# Mutations in a minibinder against a Paracoccaceae host attachment protein

The target is a host attachment protein from Paracoccaceae, and the sequence used may represent one domain of it.

Target sequence: MALLAKGIWIIAAGGERALFLENIGTPDKPKLSLHERAESDGTDMELADRPGRMQDTGKQQLSAMEMTDHDQLARDRFAAQVAAKINKLVTKKGIGRLIVVAPPHTLSVLRSEISDAARKTIMAEIDKDLTHHPLEKIGALVAADIDPL

Starting minibinder (75 residues): PPSAAERLARAFRRAARRAGVDPRRRRAYVDDDGFFSARGAGSSTIRIRPSPSASDDELRPYARRLLRFLRRHRQ

The two are predicted to dock like this:
């Protein structure tokens, strides 16, 4: 049984970056083709969304806690954007088999935000952030986890 | 009848017993969404939904390869 078959898609996501990949190789020799790279706009957009709260309080301890919550909201919004892109891929391209690779919290948001149609296409989930590796290494790491030799 | 994920979990536990490995240390189980779940390298978790049509002849060697992989990544 080989899960990383030719034509399967891999969605590799982290808190700030997502890679939409297709295996155009074999399970033994994966070769990932990059279809899209998505990136978060970062914390600057989030700070602009909450300027009045920072002006009102002036409390540095609360500001540090708010920046932590603000960073989490940014990651949640980015994960929701990734989910929307996954939903479009399933609907418009008819992608039938997905592997999702993302840290645990990103996976949790993706599970809650993807459509039932997209949810049914997921063949495996790996709770890692692989978005900073070269594509060849991503393919090898995913294959090692789900199609070990 | 057992699902493919349940059959995979059975095959994994059998492979672990034959190899002298406690399958509870791998936390291998089938979750509420019907995925086979197990601990991979470095405490990370993998979830796998095998094809419903996967035969036991496919699942047994796959389970042995998963066990061998997890043993090599014991740290």
């Amino acid at each position: 049984m080989a899960l990383l078959a030719k034509g399967i898609w891999i969605i590799a996501a982290g808190g700030e970056r997502a890679l939409f990949l297709e295996n155009i190789g074999t399970p033994d020799k994966p070769k990932l083709s990059l279809h899209e790279r998505a990136e978060s706009d970062g914390t600057d957009m989030e700070l602009a969304d909450r300027p009045g709260r920072m002006q009102d309080t002036g409390k540095q301890q609360l500001s540090a806690m708010e920046m932590t919550d603000h960073d989490q909201l940014a990651r949640d919004r980015f994960a929701a954007q990734v989910a929307a892109k996954i939903n479009k891929l399933v609907t418009k391209k008819g992608i039938g088999r997905l592997i999702v690779v993302a840290p645990p919290h990103t996976l949790s948001v993706l599970r809650s935000e993807i459509s039932d149609a997209a949810r049914k296409t997921i063949m495996a989930e790996i709770d890692k952030d692989l978005t900073h590796h070269p594509l060849e290494k991503i393919g090898a790491l995913v294959a090692a986890d789900i199609d070990p030799l | 009848p057992p699902s493919a994920a349940e059959r995979l979990a059975r095959a994994f536990r059998r492979a672990a017993r034959r190899a002298g490995v406690d399958p509870r240390r791998r936390r291998a189980y089938v979750d509420d969404d019907g995925f086979f779940s197990a601990r991979g390298a470095g405490s990370s978790t993998i979830r796998i939904r095998p094809s419903p049509s996967a035969s036991d002849d496919e699942l047994r060697p796959y389970a042995r390869r998963l066990l061998r992989f997890l043993r090599r990544h014991r740290q």

The site comprises the target's strand and flanking loops from Ile122 to Lys128, nearby Arg97 and Arg111, and both ends of its chain, at Met1 and Leu3 and from Ala144 to Leu149. The binder's third strand pairs with the target strand, while its second helix lies against the target's chain ends.

All structures and binding effects here are predictions rather than measurements, and they may be mistaken. Mutations are always in the binder, and each trial is built on and compared with the running best, initially the starting design.

## Trial 1

Arg49→Lys + Arg65→Glu is predicted to be very harmful. In the starting binder, loop residue Arg49 hydrogen-bonds to the backbone of target Arg119, Lys120 and Ile122, and helical Arg65 to that of target Pro148. The variant cannot be placed reliably on the target. Glutamate is poorly suited to donating hydrogen bonds, but either mutation could be responsible.

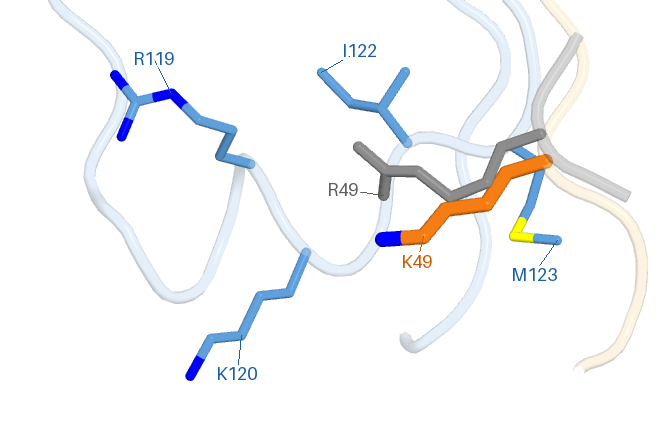
Arg49→Lys near target Arg119, Lys120, Ile122 and Met123, with the old side chain gray, the new one orange and target residues blue. Here and below, any dashes link polar atoms that lie close in one sampled model; the text goes by what most predictions agree on, which may be fewer bonds.

## Trial 2

With Arg49→Ala + Glu58→Leu, predicted binding is weaker. Alanine cannot reproduce the side-chain hydrogen bonding of binder Arg49, whereas binder Glu58 only grazes target Met1. This suggests position 49 as the cause, although the variant has no dependable binding geometry to confirm it.

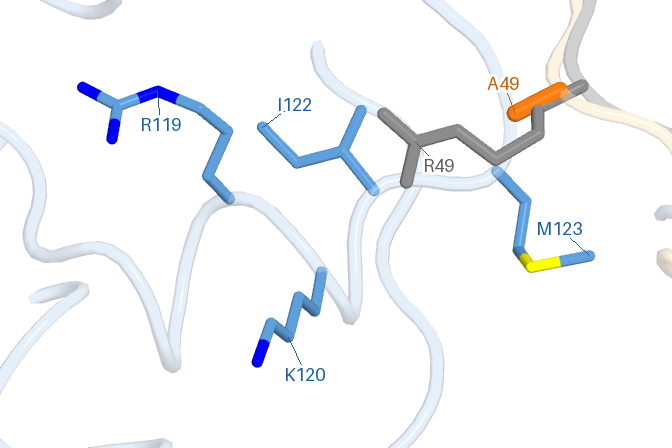
Arg49→Ala beside target Arg119, Lys120, Ile122 and Met123.

## Trial 3

Pro50→Arg + Phe69→Val makes predicted binding much weaker. Binder Pro50 rests on target Met1, and binder Phe69 covers target Ala144, Asp145 and Pro148. The new contacts are uncertain, but a charge beside methionine and a smaller side chain with low helix propensity could each disturb this packing.

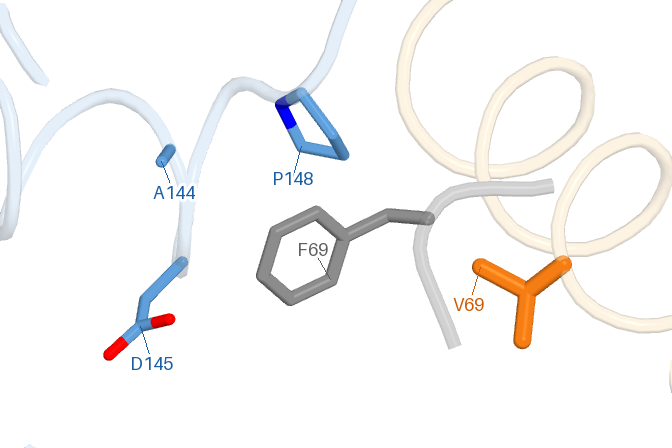
Phe69→Val, with the variant overlaid on the earlier design's pose, near target Ala144, Asp145 and Pro148.

## Trial 4

The pair Thr45→Arg + Arg68→Glu is predicted to be harmful. Binder Thr45 pairs through its backbone with target Asp127, and binder Arg68 hydrogen-bonds to the backbone of target Leu149. No trustworthy arrangement emerges for the variant. Losing a strand-favoring threonine may matter, as may bringing glutamate near the target's acidic C-terminus.

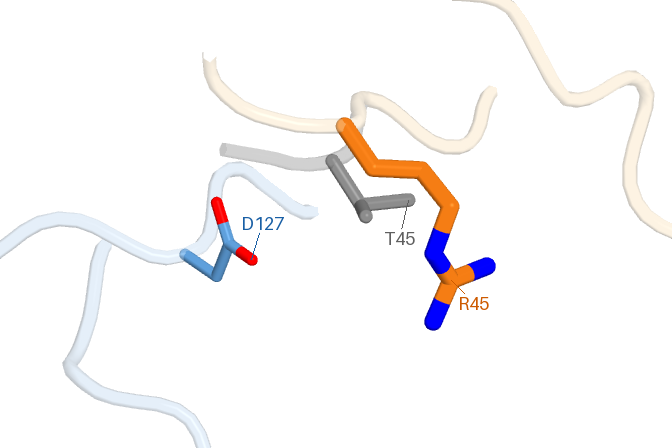
Thr45→Arg opposite target Asp127.

## Trial 5

Predicted binding is stronger with Arg49→Asn + Phe69→Trp, and this variant becomes the running best. Binder Asn49 gives up the hydrogen bonds to target Arg119, Lys120 and Ile122, which thus appear dispensable, but keeps its backbone pairing and packing with target Met123. Binder Trp69 still lies on target Ala144 and Pro148 and adds a hydrogen bond to the backbone of the former, as an indole NH allows. Neither mutation can be credited alone.

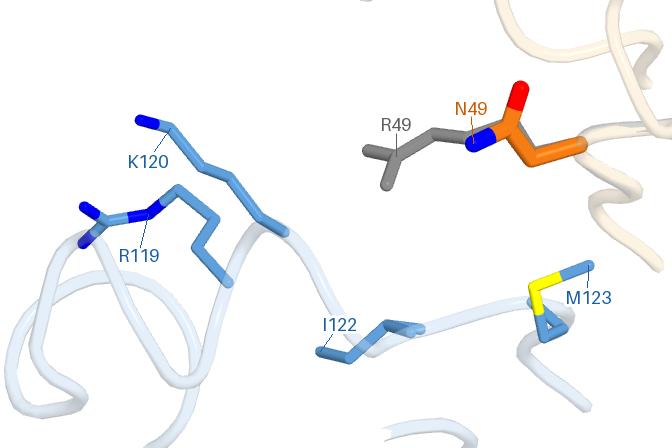
Arg49→Asn with target Arg119, Lys120, Ile122 and Met123.

## Trial 6

Ile46→Thr + Ile48→Phe is predicted to be severely harmful. These isoleucines project from the binder's third strand onto target Asp145 and Leu3, respectively. The variant's position on the target is unresolved. Threonine offers less nonpolar surface and phenylalanine needs more room, so either could spoil a close fit.

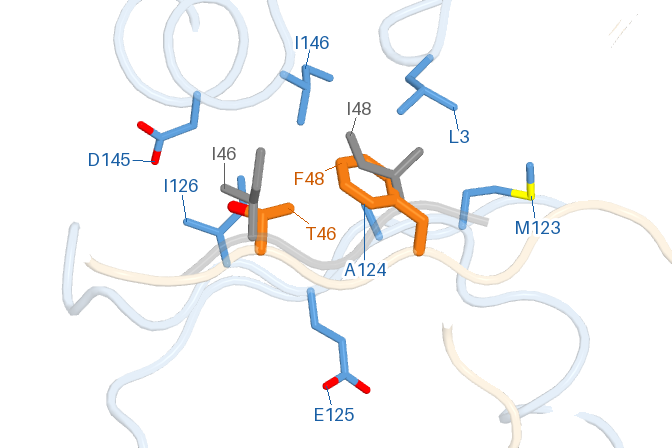
Ile46→Thr + Ile48→Phe among target Leu3, Met123 to Ile126, Asp145 and Ile146.

## Trial 7

Ala41→Leu + Tyr62→Phe weakens predicted binding. Binder Tyr62 packs against target Met1 and Ile146 and hydrogen-bonds to the latter's backbone, whereas Phe62 keeps only the methionine contact. Neighboring helix residues also lose contacts with target Met1 and Pro148. Because binder position 41 has little contact in either form, the missing hydroxyl is the likelier cause.

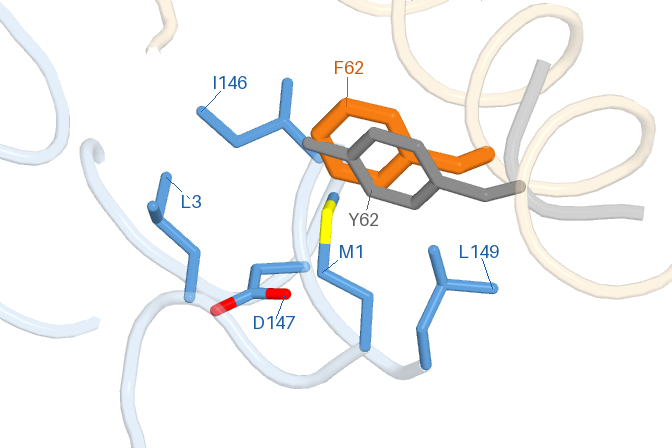
Tyr62→Phe near target Met1, Leu3, Ile146, Asp147 and Leu149.

## Trial 8

Arg17→Ala + Ser44→His is predicted to be helpful, and both mutations are carried forward. On the binder's third strand, His44 retains serine's contact with target Lys128 and also reaches target Asp145, packing and hydrogen-bonding there. That longer polar reach plausibly explains the gain, since position 17, in the binder's first helix, makes no persistent target contact.

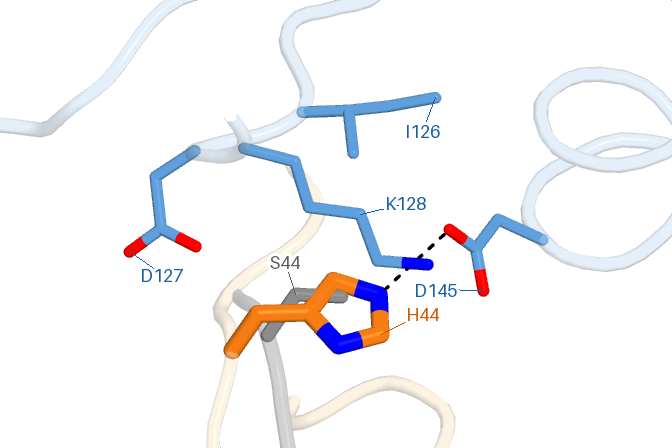
Ser44→His with target Ile126, Asp127, Lys128 and Asp145.

## Trial 9

With Ala38→Leu + Ala41→Ser + Arg74→Gln, predicted binding is stronger, and all three enter the running best. None of the new residues, in the binder's second strand and second helix, consistently touches the target. Elsewhere, binder Ile48, Tyr62 and Arg65 gain contacts with target Ile146, Leu3 and Asp147, respectively, while binder His44 loses its packing against target Asp145. The effect may be indirect, and the contacts do not identify its source.

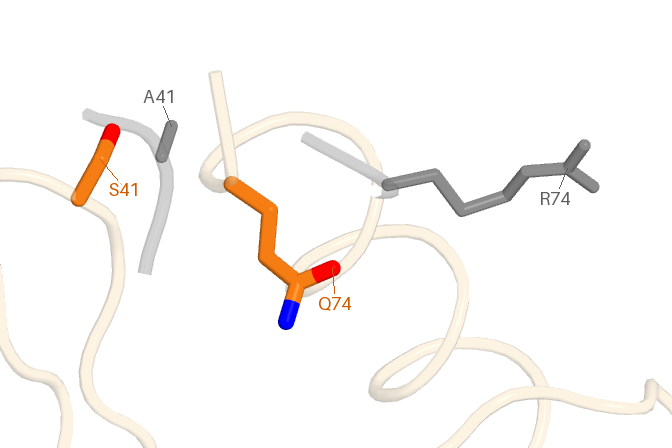
Ala41→Ser + Arg74→Gln, with the old binder overlaid on the new pose and no target residue near enough to draw.

## Trial 10

Ser3→Thr + Ser51→Glu strengthens predicted binding, and the pair is retained. In the loop after the binder's third strand, Ser51 only brushes target Met123, whereas Glu51 lies against it, perhaps through its longer aliphatic stem. Binder position 3 has no lasting target contact before or after, though a contribution from it cannot be excluded.

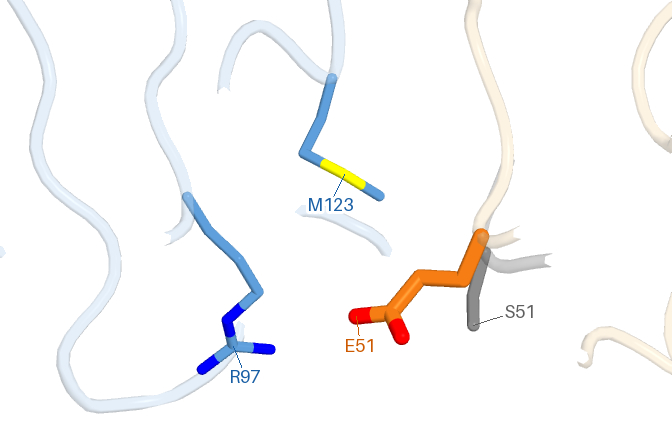
Ser51→Glu beside target Arg97 and Met123.

## Trial 11

Predicted binding is far weaker after His44→Tyr + Tyr62→Ile. Binder Tyr44 still meets target Lys128 but lacks the hydrogen bond to target Asp145. Binder Ile62 merely skims target Met1 and Pro148, without tyrosine's packing or its bond to the backbone of target Ile146. Binder Ile48, Leu59 and Leu66 lose contacts too, which suggests, as in trial 7, that Tyr62 helps seat the helix.

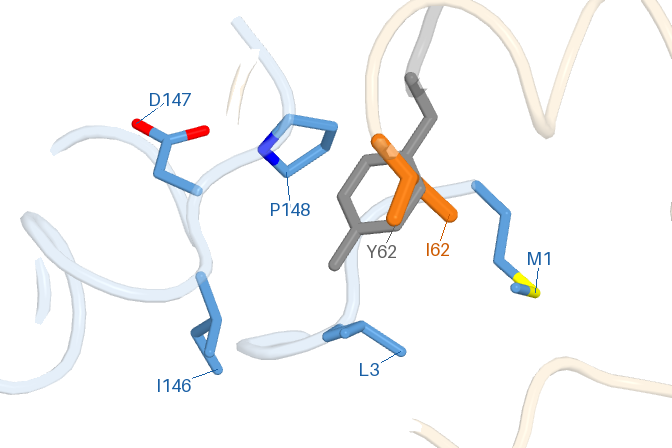
Tyr62→Ile near target Met1, Leu3 and Ile146 to Pro148.

## Trial 12

The combination Gly40→Leu + Trp69→Leu is predicted to be helpful and joins the running best. Going into this trial, binder Trp69 hydrogen-bonds to target Asp145 and packs against it and target Pro148. Leu69 preserves the packing without the bond, so an aromatic ring seems unnecessary. Leu40, on the binder's second strand, makes only glancing contact with target Asp145. These contacts do not clearly explain the gain.

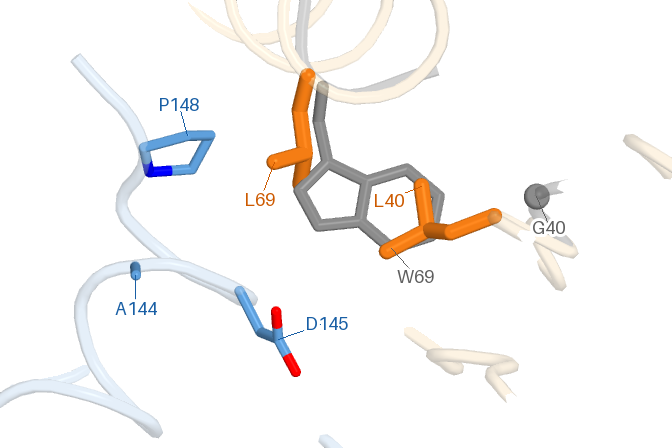
Gly40→Leu + Trp69→Leu with target Ala144, Asp145 and Pro148.

## Trial 13

Asp33→Tyr + Glu51→Lys leaves predicted binding essentially unchanged, so the running best stands. Binder loop residue Tyr33 packs and hydrogen-bonds with target Arg111 and Arg119, where aspartate scarcely reaches the former. Lost packing against target Glu125 and Met1 may offset this. Binder Lys51 keeps the contact with target Met123 despite the charge reversal.

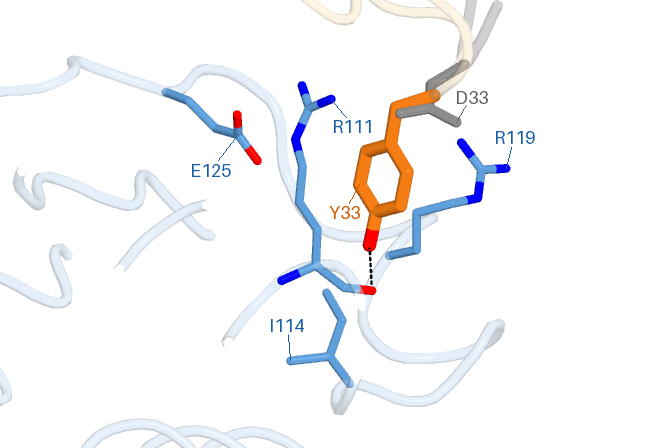
Asp33→Tyr among target Arg111, Ile114, Arg119 and Glu125.

## Trial 14

Asp22→Arg + His44→Ser + Asn49→Arg is predicted to be harmless but offers no gain and is not kept. Binder Ser44 loses the hydrogen bond to target Asp145, while binder Arg49 restores bonds to the backbone of target Arg119 and Ile122. These changes may cancel, or each may be small. Binder loop position 22 forms no stable target contact either way.

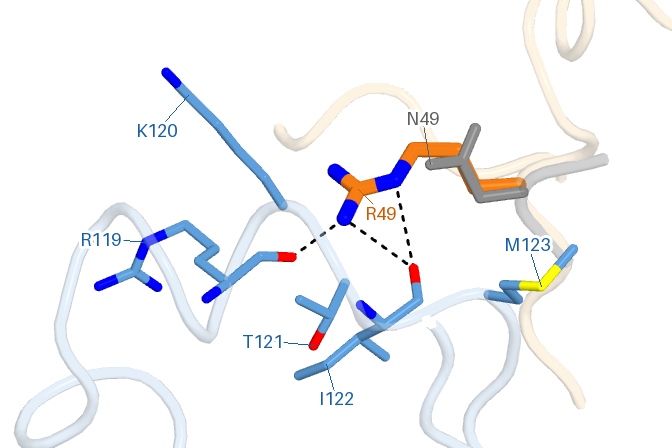
Asn49→Arg alongside target Arg119 to Met123.

## Trial 15

With Ile48→Tyr + Asn49→Phe, predicted binding is much weaker. Binder Tyr48 still touches target Ile146 and gains a hydrogen bond to the backbone of target Asp145, but leaves target Leu3. Binder Phe49 keeps asparagine's contacts with target Met123. Together with trial 6, this suggests that an aromatic ring fits poorly at position 48, although neither trial isolates it.

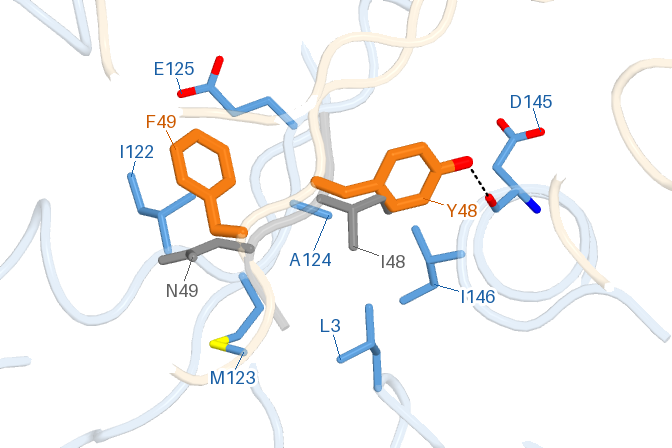
Ile48→Tyr + Asn49→Phe near target Leu3, Ile122 to Glu125, Asp145 and Ile146.

## Trial 16

Arg65→Leu + Leu66→Phe is predicted to be harmful. Binder Leu65 lies along target Ile146 to Pro148 but cannot replace arginine's hydrogen bonds to the backbone of target Met1 and Pro148. Binder Phe66 loses leucine's packing on that proline, and binder Tyr62 switches its hydrogen bond from target Ile146 to Met1. The helix appears to settle in a less favorable position.

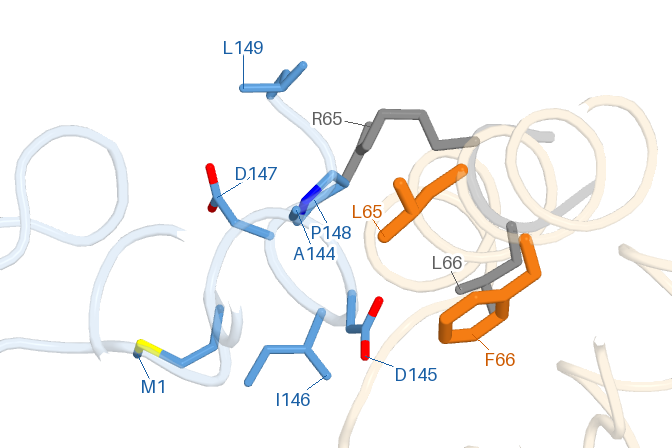
Arg65→Leu + Leu66→Phe with target Met1 and Ala144 to Leu149.

## Trial 17

Predicted binding is about the same with Ser43→Glu + Arg47→Lys + Glu51→Leu, which is not adopted. Binder Lys47 keeps the backbone pairing with target Glu125 but loses the salt bridge, while binder Asp33 gains a possibly compensating bridge to target Arg111. Binder Leu51 still rests on target Met123, and binder position 43 stays at the fringe of target Asp127.

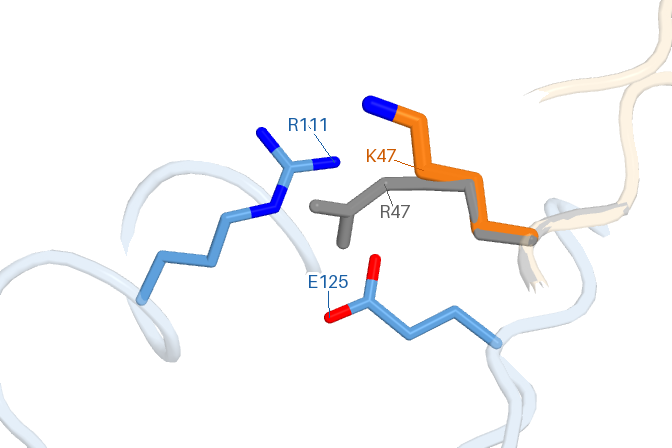
Arg47→Lys near target Arg111 and Glu125.

## Trial 18

Arg47→Asn + Glu51→Leu is predicted to be neutral, leaving the running best in place. Binder Asn47 trades the salt bridge with target Glu125 for a hydrogen bond and removes a positive charge near target Arg111, which now forms salt bridges with binder Asp31 and Asp33. Binder Leu51 contacts target Arg97 and Met123. The electrostatic gains and losses may roughly balance.

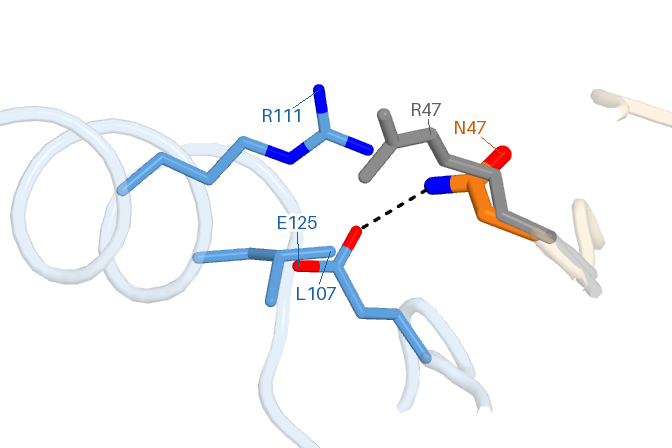
Arg47→Asn with target Leu107, Arg111 and Glu125.

## The overall best design

The design from trial 12 is the overall best, with much stronger predicted binding than the start. It carries Ser3→Thr + Arg17→Ala + Ala38→Leu + Gly40→Leu + Ala41→Ser + Ser44→His + Arg49→Asn + Ser51→Glu + Phe69→Leu + Arg74→Gln, and its interface is modelled with confidence.

Final sequence: PPTAAERLARAFRRAAARAGVDPRRRRAYVDDDGFFSLRLSGSHTIRINPEPSASDDELRPYARRLLRLLRRHQQ

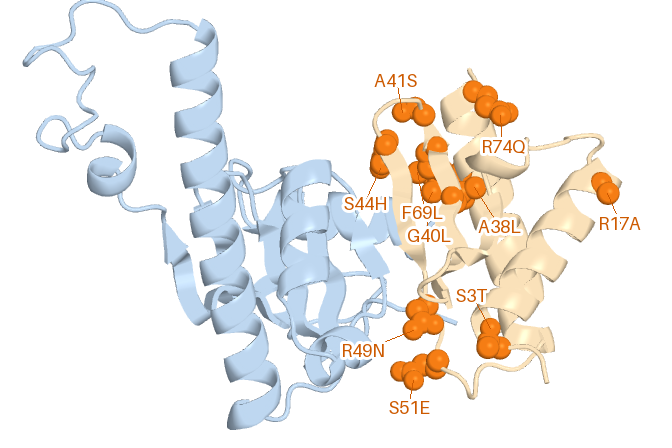
The final complex, with the target pale blue, the binder pale orange and side chains that differ from the start as orange spheres.

## What this target wants from a binder

The predictions favor a binder that pairs its backbone at positions 45, 47 and 49 with target Asp127, Glu125 and Met123. Alongside this pairing they favor branched aliphatic side chains, with Ile46 against target Ile126 and Asp145, and Ile48 against target Leu3 and Ile146. Histidine at binder position 44 adds a hydrogen bond to target Asp145.

On the binder's second helix, the preferred residues are Tyr62, which combines ring packing with a bond to the backbone of target Ile146, and Arg65 and Arg68, which hydrogen-bond to the backbone at the target's chain ends. Binder Pro50 and Leu59 provide nonpolar cover for target Met1, as binder Leu66 and Leu69 do for target Pro148.

Other binder positions appear more permissive: 47 accepts arginine, lysine or asparagine, 49 accepts asparagine or arginine, and 51 accepts glutamate, lysine or leucine. Because mutations come in groups, all of these preferences are inferences. With that caveat, the predictions argue against aromatic residues at 48 or 66, threonine at 46, valine at 69, arginine at 45 or 50, acidic residues at 65 or 68, and the loss of Tyr62 or Arg65.